# Mutating a minibinder against bacterial NlpC

The target was the bacterial protein NlpC, and the starting design was a 66-residue minibinder.

Target sequence: MRHLMLLLVALGMVGCASAPQPEVASKIEVSMMEPVIEPEASQTPDVNEILTVYKEWRGVPYRMGGSSQRGIDCSAFAREVFRNAVGIELPRDTRSQVHEGTRVSKQDLVEGDLVFFKINRRLNHVGIYVGNGEFIHASTRAGVTRSKLDSSYWRSKFWQARRIDI

Starting design: MGEHFSDEQDDALFDLMEEMGVSMWEAEYFMEEYFDELLRFLKRKGAKSLEEIREAGREFIKRKLQ

This is the structural model for those sequences.
């Protein structure tokens, strides 16, 4: 351990010696800094609750218009996760879901953000971001599964992302 | 065609599959499953115009769906 002795050219003791009725001033400064602590973590879904719901649904086959363990579509799965893990009712279809919340950029994704894909001019897809470049969704190929945003297919289809206000 | 299809190329391939009797759901399955292989095949064929992509795409899709 090397001693990094900063030269104390500005001796702070000068302010301390003369007129310190400043325990009140120190308290006031600390008090003025209290608003800095904003509970931003309470404004994002708990990914552990999202993944708990995902584990209950993993492997359920895709079914257009489906909303049950016998088969589910992408927007119904997103709706199921948000209802059970977050306590929020999303619209039933993807076209309505894409207008919910606040738009966020791909690079600003956090867990719980909805990710939307444009498959073609008539068909959209939705998933839920769960961190580490991954999202959960009901895939037409694999049913309810986890996929990578950076895979060639899903990267090519990425459209936009939405953060749902909680 | 770089590392992905343009919107017009995607629409052309989905329209082709619809013309071939593939449902929209089955076509989505196909594209998710075969995206990389199809892209490489079309590049090797030198398919650039939408017509060329549809012609070479038809060959590829028929082989996979049989």
């Amino acid at each position: 351990m090397r001693h990094l002795m900063l030269l104390l050219v500005a001796l702070g003791m000068v302010g301390c010696a003369s007129a310190p009725q400043p325990e009140v001033a120190s308290k006031i400064e600390v008090s003025m800094m209290e608003p800095v602590i904003e509970p931003e973590a309470s404004q994002t879904p708990d990914v552990n609750e999202i993944l708990t719901v995902y584990k209950e649904w993993r492997g359920v086959p895709y079914r257009m218009g489906g909303s049950s363990q016998r088969g589910i579509d992408c927007s119904a799965f997103a709706r199921e996760v948000f209802r059970n893990a977050v306590g929020i009712e999303l619209p039933r279809d993807t076209r309505s879901q894409v207008h919910e919340g606040t738009r966020v950029s791909k690079q600003d994704l956090v867990e719980g953000d909805l990710v939307f894909f444009k498959i073609n001019r008539r068909l959209n897809h939705v998933g839920i971001y769960v961190g580490n470049g991954e999202f959960i969704h009901a895939s037409t190929r694999a049913g309810v599964t986890r996929s990578k945003l950076d895979s060639s297919y899903w990267r090519s289809k990425f459209w936009q992302a939405r953060r749902i206000d909680i | 065609m770089g590392e992905h299809f343009s919107d017009e190329q995607d629409d052309a391939l989905f329209d082709l599959m619809e013309e071939m009797g593939v449902s929209m759901w089955e076509a989505e399955y196909f594209m998710e499953e075969y995206f990389d292989e199809l892209l490489r095949f079309l590049k090797r064929k030198g398919a650039k115009s939408l017509e060329e992509i549809r012609e070479a795409g038809r060959e590829f899709i028929k082989r996979k769906l049989q």

The binder lay against NlpC through its first two helices. Helix 1 set F14 against the target's I119 and N120, while its acidic side chains paired with R121, R122 and K157. Helix 2 ran past the target's Y62, L123 and S139–R141 loop to the helix beginning at S152.

Structures and outcomes alike came from computation, and nothing was measured in an assay. Each step mutated the working design, the best so far, and was compared with it. Below, residues numbered up to 40 belong to the binder, and higher numbers to the target.

## Step 1: positions 10 and 33

D to E at position 10, with E to W at position 33, was strongly disfavored by the calculation. D10 had formed a salt bridge with the target's K157, and E33 with R141. The mutant could not be placed reliably on NlpC, so neither mutation could be singled out. Both were dropped.

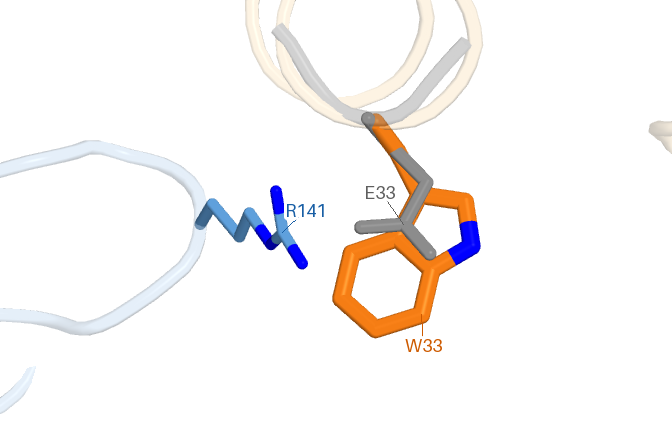
E to W at position 33 beside the target's R141, with the old side chain gray, the new one orange and target residues blue. Dashes in these pictures mark polar contacts in a single prediction; the text goes by what most predictions agree on, which may be fewer bonds.

## Step 2: positions 28 and 32

E to R at position 28 and E to F at position 32 made predicted binding much weaker, again leaving the binder's placement uncertain. E28 had rested against I119, L123 and T140, while E32 had hydrogen-bonded to S139 and T140. Phenylalanine's side chain cannot make those bonds, which may be part of the explanation. The working design was unchanged.

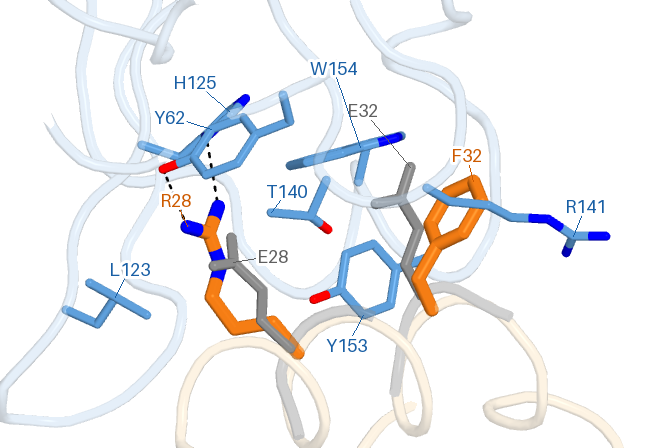
E to R at position 28 and E to F at position 32, near the target's L123, T140, R141 and Y153.

## Step 3: position 25

W to M at position 25 was predicted to stabilize the complex and was carried forward. Tryptophan had touched the target's Y62 and T140; methionine kept only Y62, and E32 lost its hydrogen bond to T140. The contacts did not explain the gain, though a slimmer, flexible side chain may have fitted more easily.

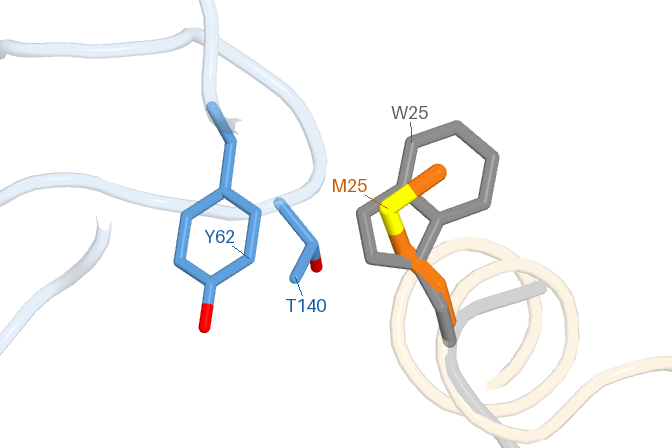
W to M at position 25 beside the target's Y62 and T140.

## Step 4: positions 11 and 29

The calculation disfavored D to E at position 11 combined with Y to F at position 29. The longer E11 kept the salt bridge to R121 but lost the hydrogen bond to its backbone, and D15 no longer paired with that arginine. F29 met R141 as tyrosine had. Aspartate's shorter reach seemed to suit R121 better, although the mutations were not separated. Neither was kept.

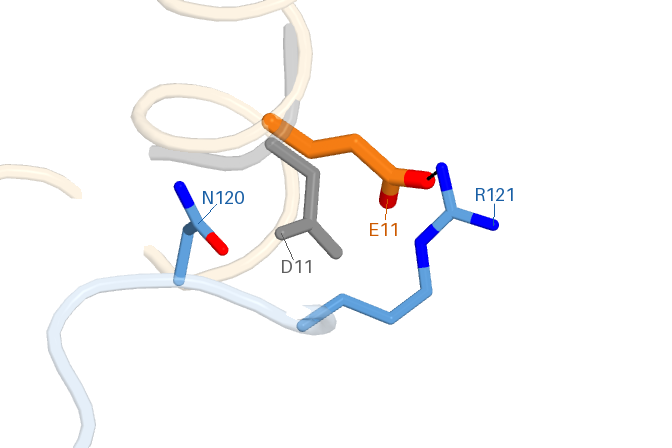
D to E at position 11 beside the target's N120 and R121.

## Step 5: positions 10 and 35

D to N at position 10, with F to E at position 35, left predicted binding about the same. N10 exchanged the K157 salt bridge for hydrogen bonds to K157 and the I119 backbone. E35 picked up a salt bridge to K157 and stayed against Y153, but lost touch with S152 and S156. Gains and losses may have cancelled, and the pair was not adopted.

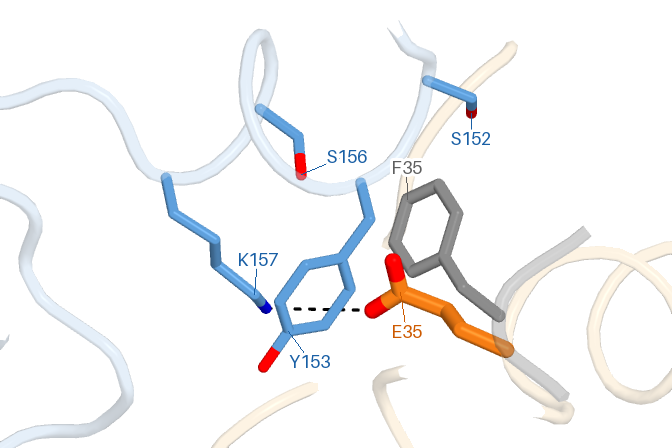
F to E at position 35 among the target's S152, Y153, S156 and K157.

## Step 6: position 29

Y to A at position 29 was favored by the calculation and entered the working design. Tyrosine had leaned on R141. Alanine touched both R141 and T140, its backbone hydrogen-bonded to T140, and M25 now reached that threonine too. Removing the ring probably let helix 2 settle closer to the target loop.

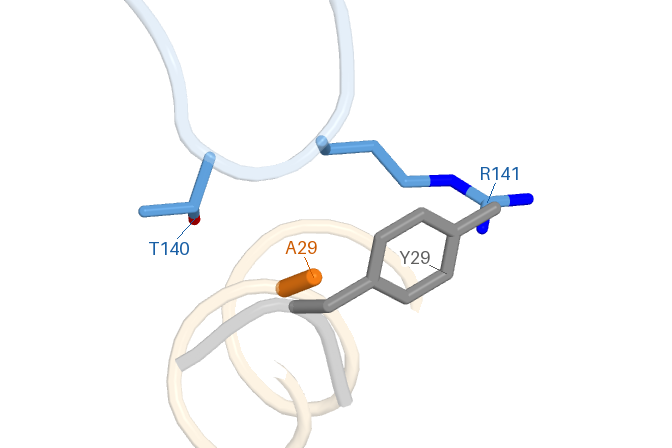
Y to A at position 29 beside the target's T140 and R141.

## Step 7: position 28

E to Q at position 28 was essentially neutral in the calculation and was not retained. Glutamine lay against I119, L123 and T140 just as glutamate had, suggesting that the negative charge mattered little on this largely nonpolar patch.

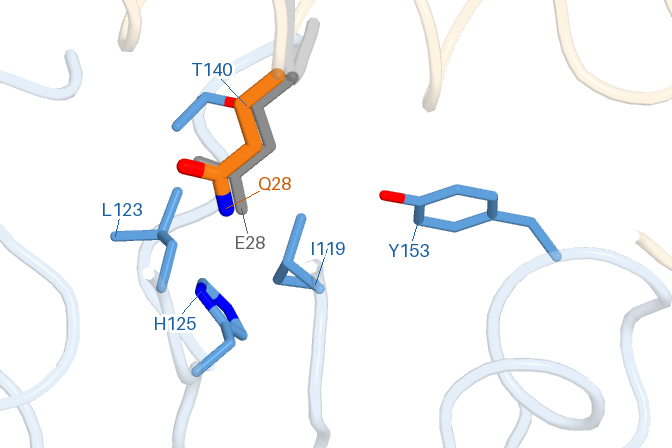
E to Q at position 28 near the target's I119, L123 and T140.

## Step 8: positions 18 and 29

E to R at position 18 and A to I at position 29 were together predicted to destabilize the complex. The salt bridge to R122 vanished, as one would expect when arginine faces arginine, and D15 lost R121. I29 still touched T140 and R141, but without the backbone hydrogen bond. Charge repulsion, added bulk or both could have been responsible, and the pair was discarded.

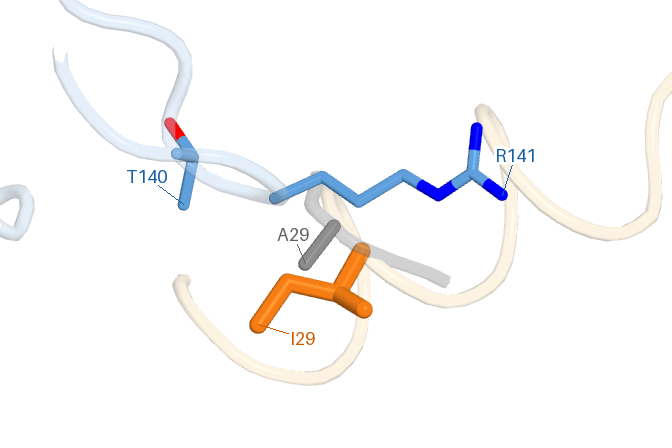
A to I at position 29 beside the target's T140 and R141.

## Step 9: positions 11 and 35

Predicted binding was far weaker with D to V at position 11 and F to Y at position 35. Valine, unable to form aspartate's salt bridge or hydrogen bond, only grazed R121, and D15 lost its pairing with R121 and R122. Y35 stayed against S152 and Y153 and gained a hydrogen bond to S156. The contacts pointed to valine as the likelier cause, but both mutations were set aside.

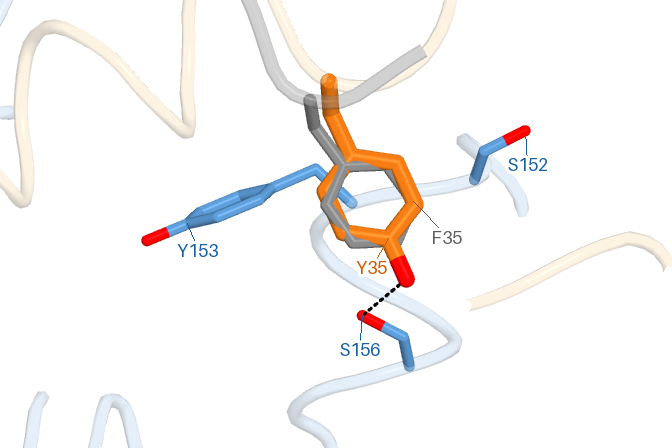
F to Y at position 35 beside the target's S152, Y153 and S156.

## Step 10: positions 28 and 40

E to A at position 28, with R to A at position 40, gave stronger predicted binding, and both were kept. A28 gave up I119 and L123 and touched only T140, while E32 regained its hydrogen bond to T140 and M24 reached R122. Position 40 made no lasting contact with NlpC before or after. Trimming position 28 may have eased the fit, though an indirect effect of A40 could not be excluded.

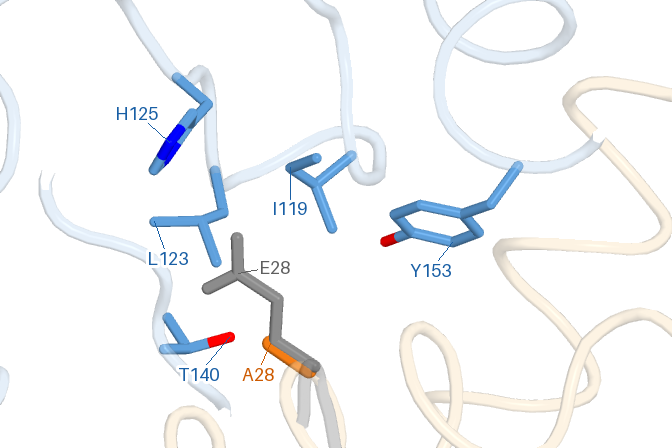
E to A at position 28 near the target's I119, L123 and T140.

## Step 11: positions 10 and 35

The combination of D to N at position 10 and F to Y at position 35 was expected to help and became the working design. N10 again traded the salt bridge for hydrogen bonds to K157 and the I119 backbone. Y35 kept the ring against S152 and Y153 and hydrogen-bonded to S156. These bonds may have outweighed the lost salt bridges, including that between E33 and R141, but the credit could not be divided.

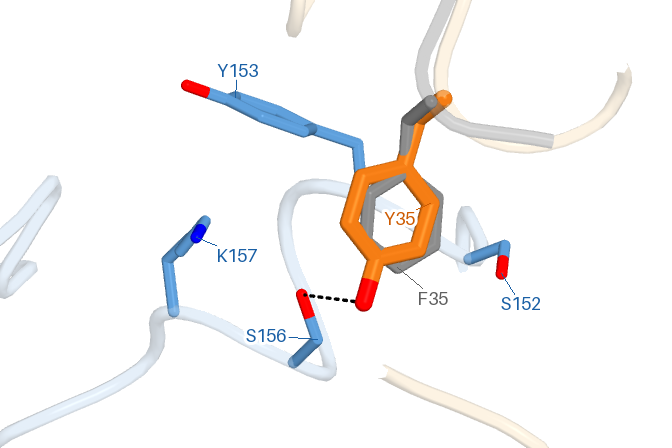
F to Y at position 35 among the target's S152, Y153, S156 and K157.

## Step 12: position 4

H to K at position 4 made no appreciable difference to predicted binding. Both side chains rested on the target's S156 from a binder loop, and the return of the salt bridge between E33 and R141 brought no clear benefit. Histidine stayed.

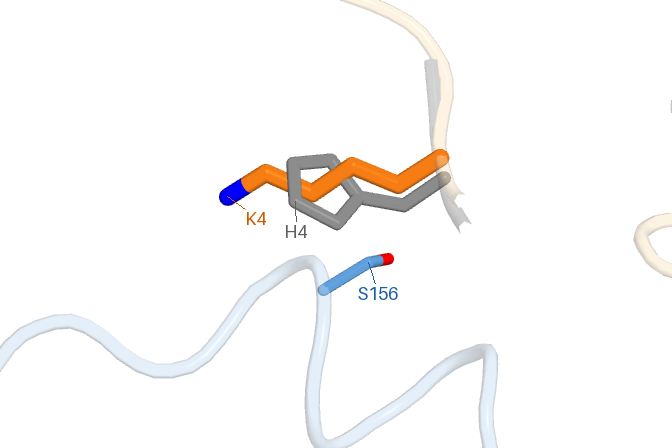
H to K at position 4 beside the target's S156.

## Step 13: position 14

F to G at position 14 was predicted to destabilize the complex severely and was rejected. The ring had covered I119 and N120, whereas glycine held no stable contact. D11 also lost its bond to the R121 backbone, and M24 and A28 slipped off L123 and T140. Lost packing was a plausible cause, perhaps compounded by glycine's tendency to loosen a helix.

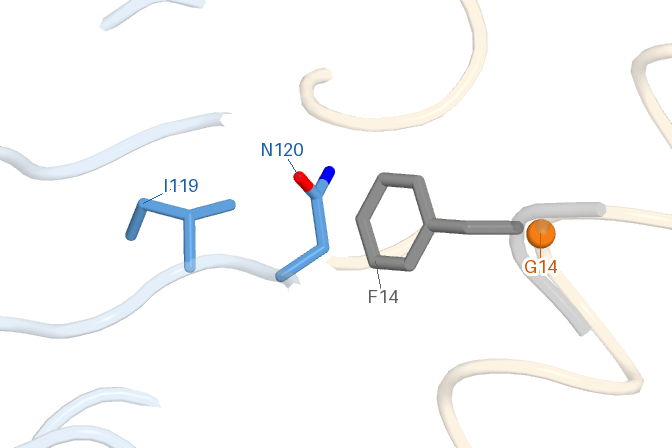
F to G at position 14 beside the target's I119 and N120.

## Step 14: position 14

F to A at position 14 was also expected to hurt greatly, so phenylalanine remained. Alanine reached N120 but not I119, and N10 lost its bond to the I119 backbone. Since alanine suits helices well, the missing ring best explained the results at this position.

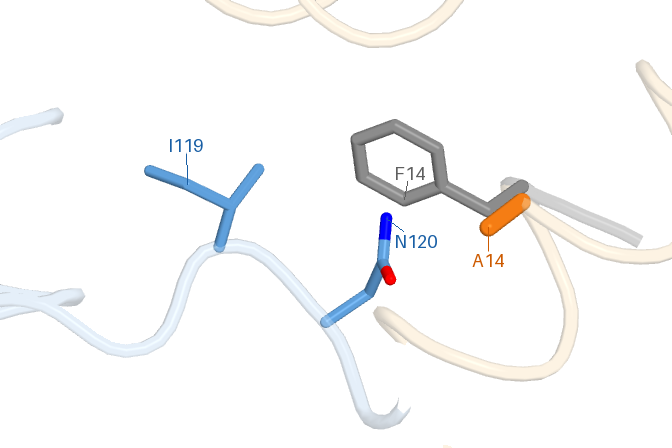
F to A at position 14 beside the target's I119 and N120.

## Step 15: position 35

With Y to A at position 35, predicted binding was largely unchanged, and tyrosine was retained. Alanine touched Y153 but lost the S152 contact and the S156 hydrogen bond. The ring and hydroxyl thus seemed dispensable, hinting that N10 had mattered more in step 11, although it had brought no net gain alongside E35.

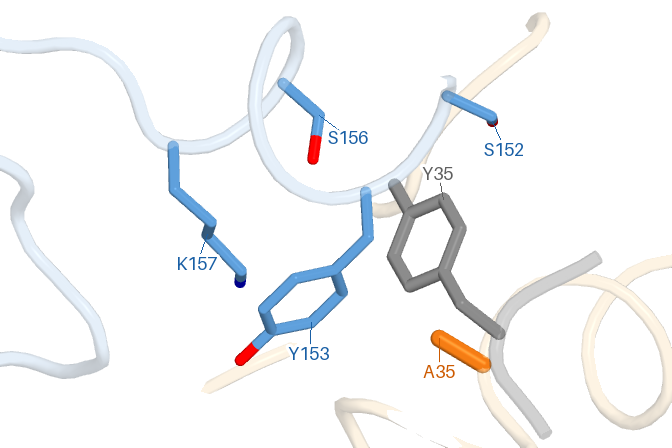
Y to A at position 35 among the target's S152, Y153, S156 and K157.

## Step 16: position 28

A to R at position 28 weakened predicted binding and was not kept. Arginine went beyond alanine's T140 contact to touch I119 and hydrogen-bond to Y62 and H125. However, M24 lost R122, and M25 lost M64 and L123. The long side chain apparently made its contacts at its neighbours' expense.

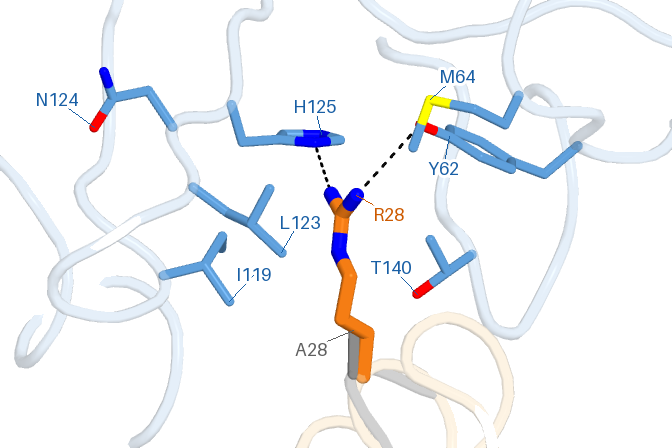
A to R at position 28 among the target's Y62, I119, L123, H125 and T140.

## The final design

The best design came from step 11 and carried N10, M25, A28, A29, Y35 and A40. Its interface was modelled with confidence, and its predicted binding was far stronger than that of the starting design.

Final sequence: MGEHFSDEQNDALFDLMEEMGVSMMEAAAFMEEYYDELLAFLKRKGAKSLEEIREAGREFIKRKLQ

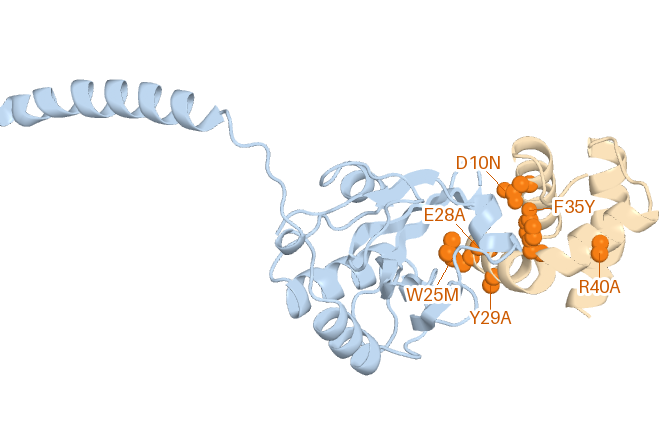
The final complex, with NlpC pale blue, the binder pale orange and side chains that differ from the start as orange spheres.

## What NlpC wants from a binder

On helix 1, the predictions favored a large hydrophobic side chain at position 14, with phenylalanine covering the target's I119 and N120; glycine and alanine were very costly. They also favored keeping D11, D15 and E18 opposite R121 and R122. Lengthening or neutralizing position 11, or reversing the charge at 18, appeared only in disfavored pairs. Asparagine at position 10 was compatible with the site, bonding to K157 and the I119 backbone.

On helix 2, the predictions favored less bulk: methionine rather than tryptophan at position 25 against Y62, and alanine at 29 and probably 28 against the T140 loop. Arginine at 28 was a choice to avoid despite its extra contacts. E32, bonded to S139 and T140, looked worth preserving, and large aromatics at 32 or 33 looked risky, though each was tried only in a pair. Positions 4 and 35 tolerated the alternatives tested singly.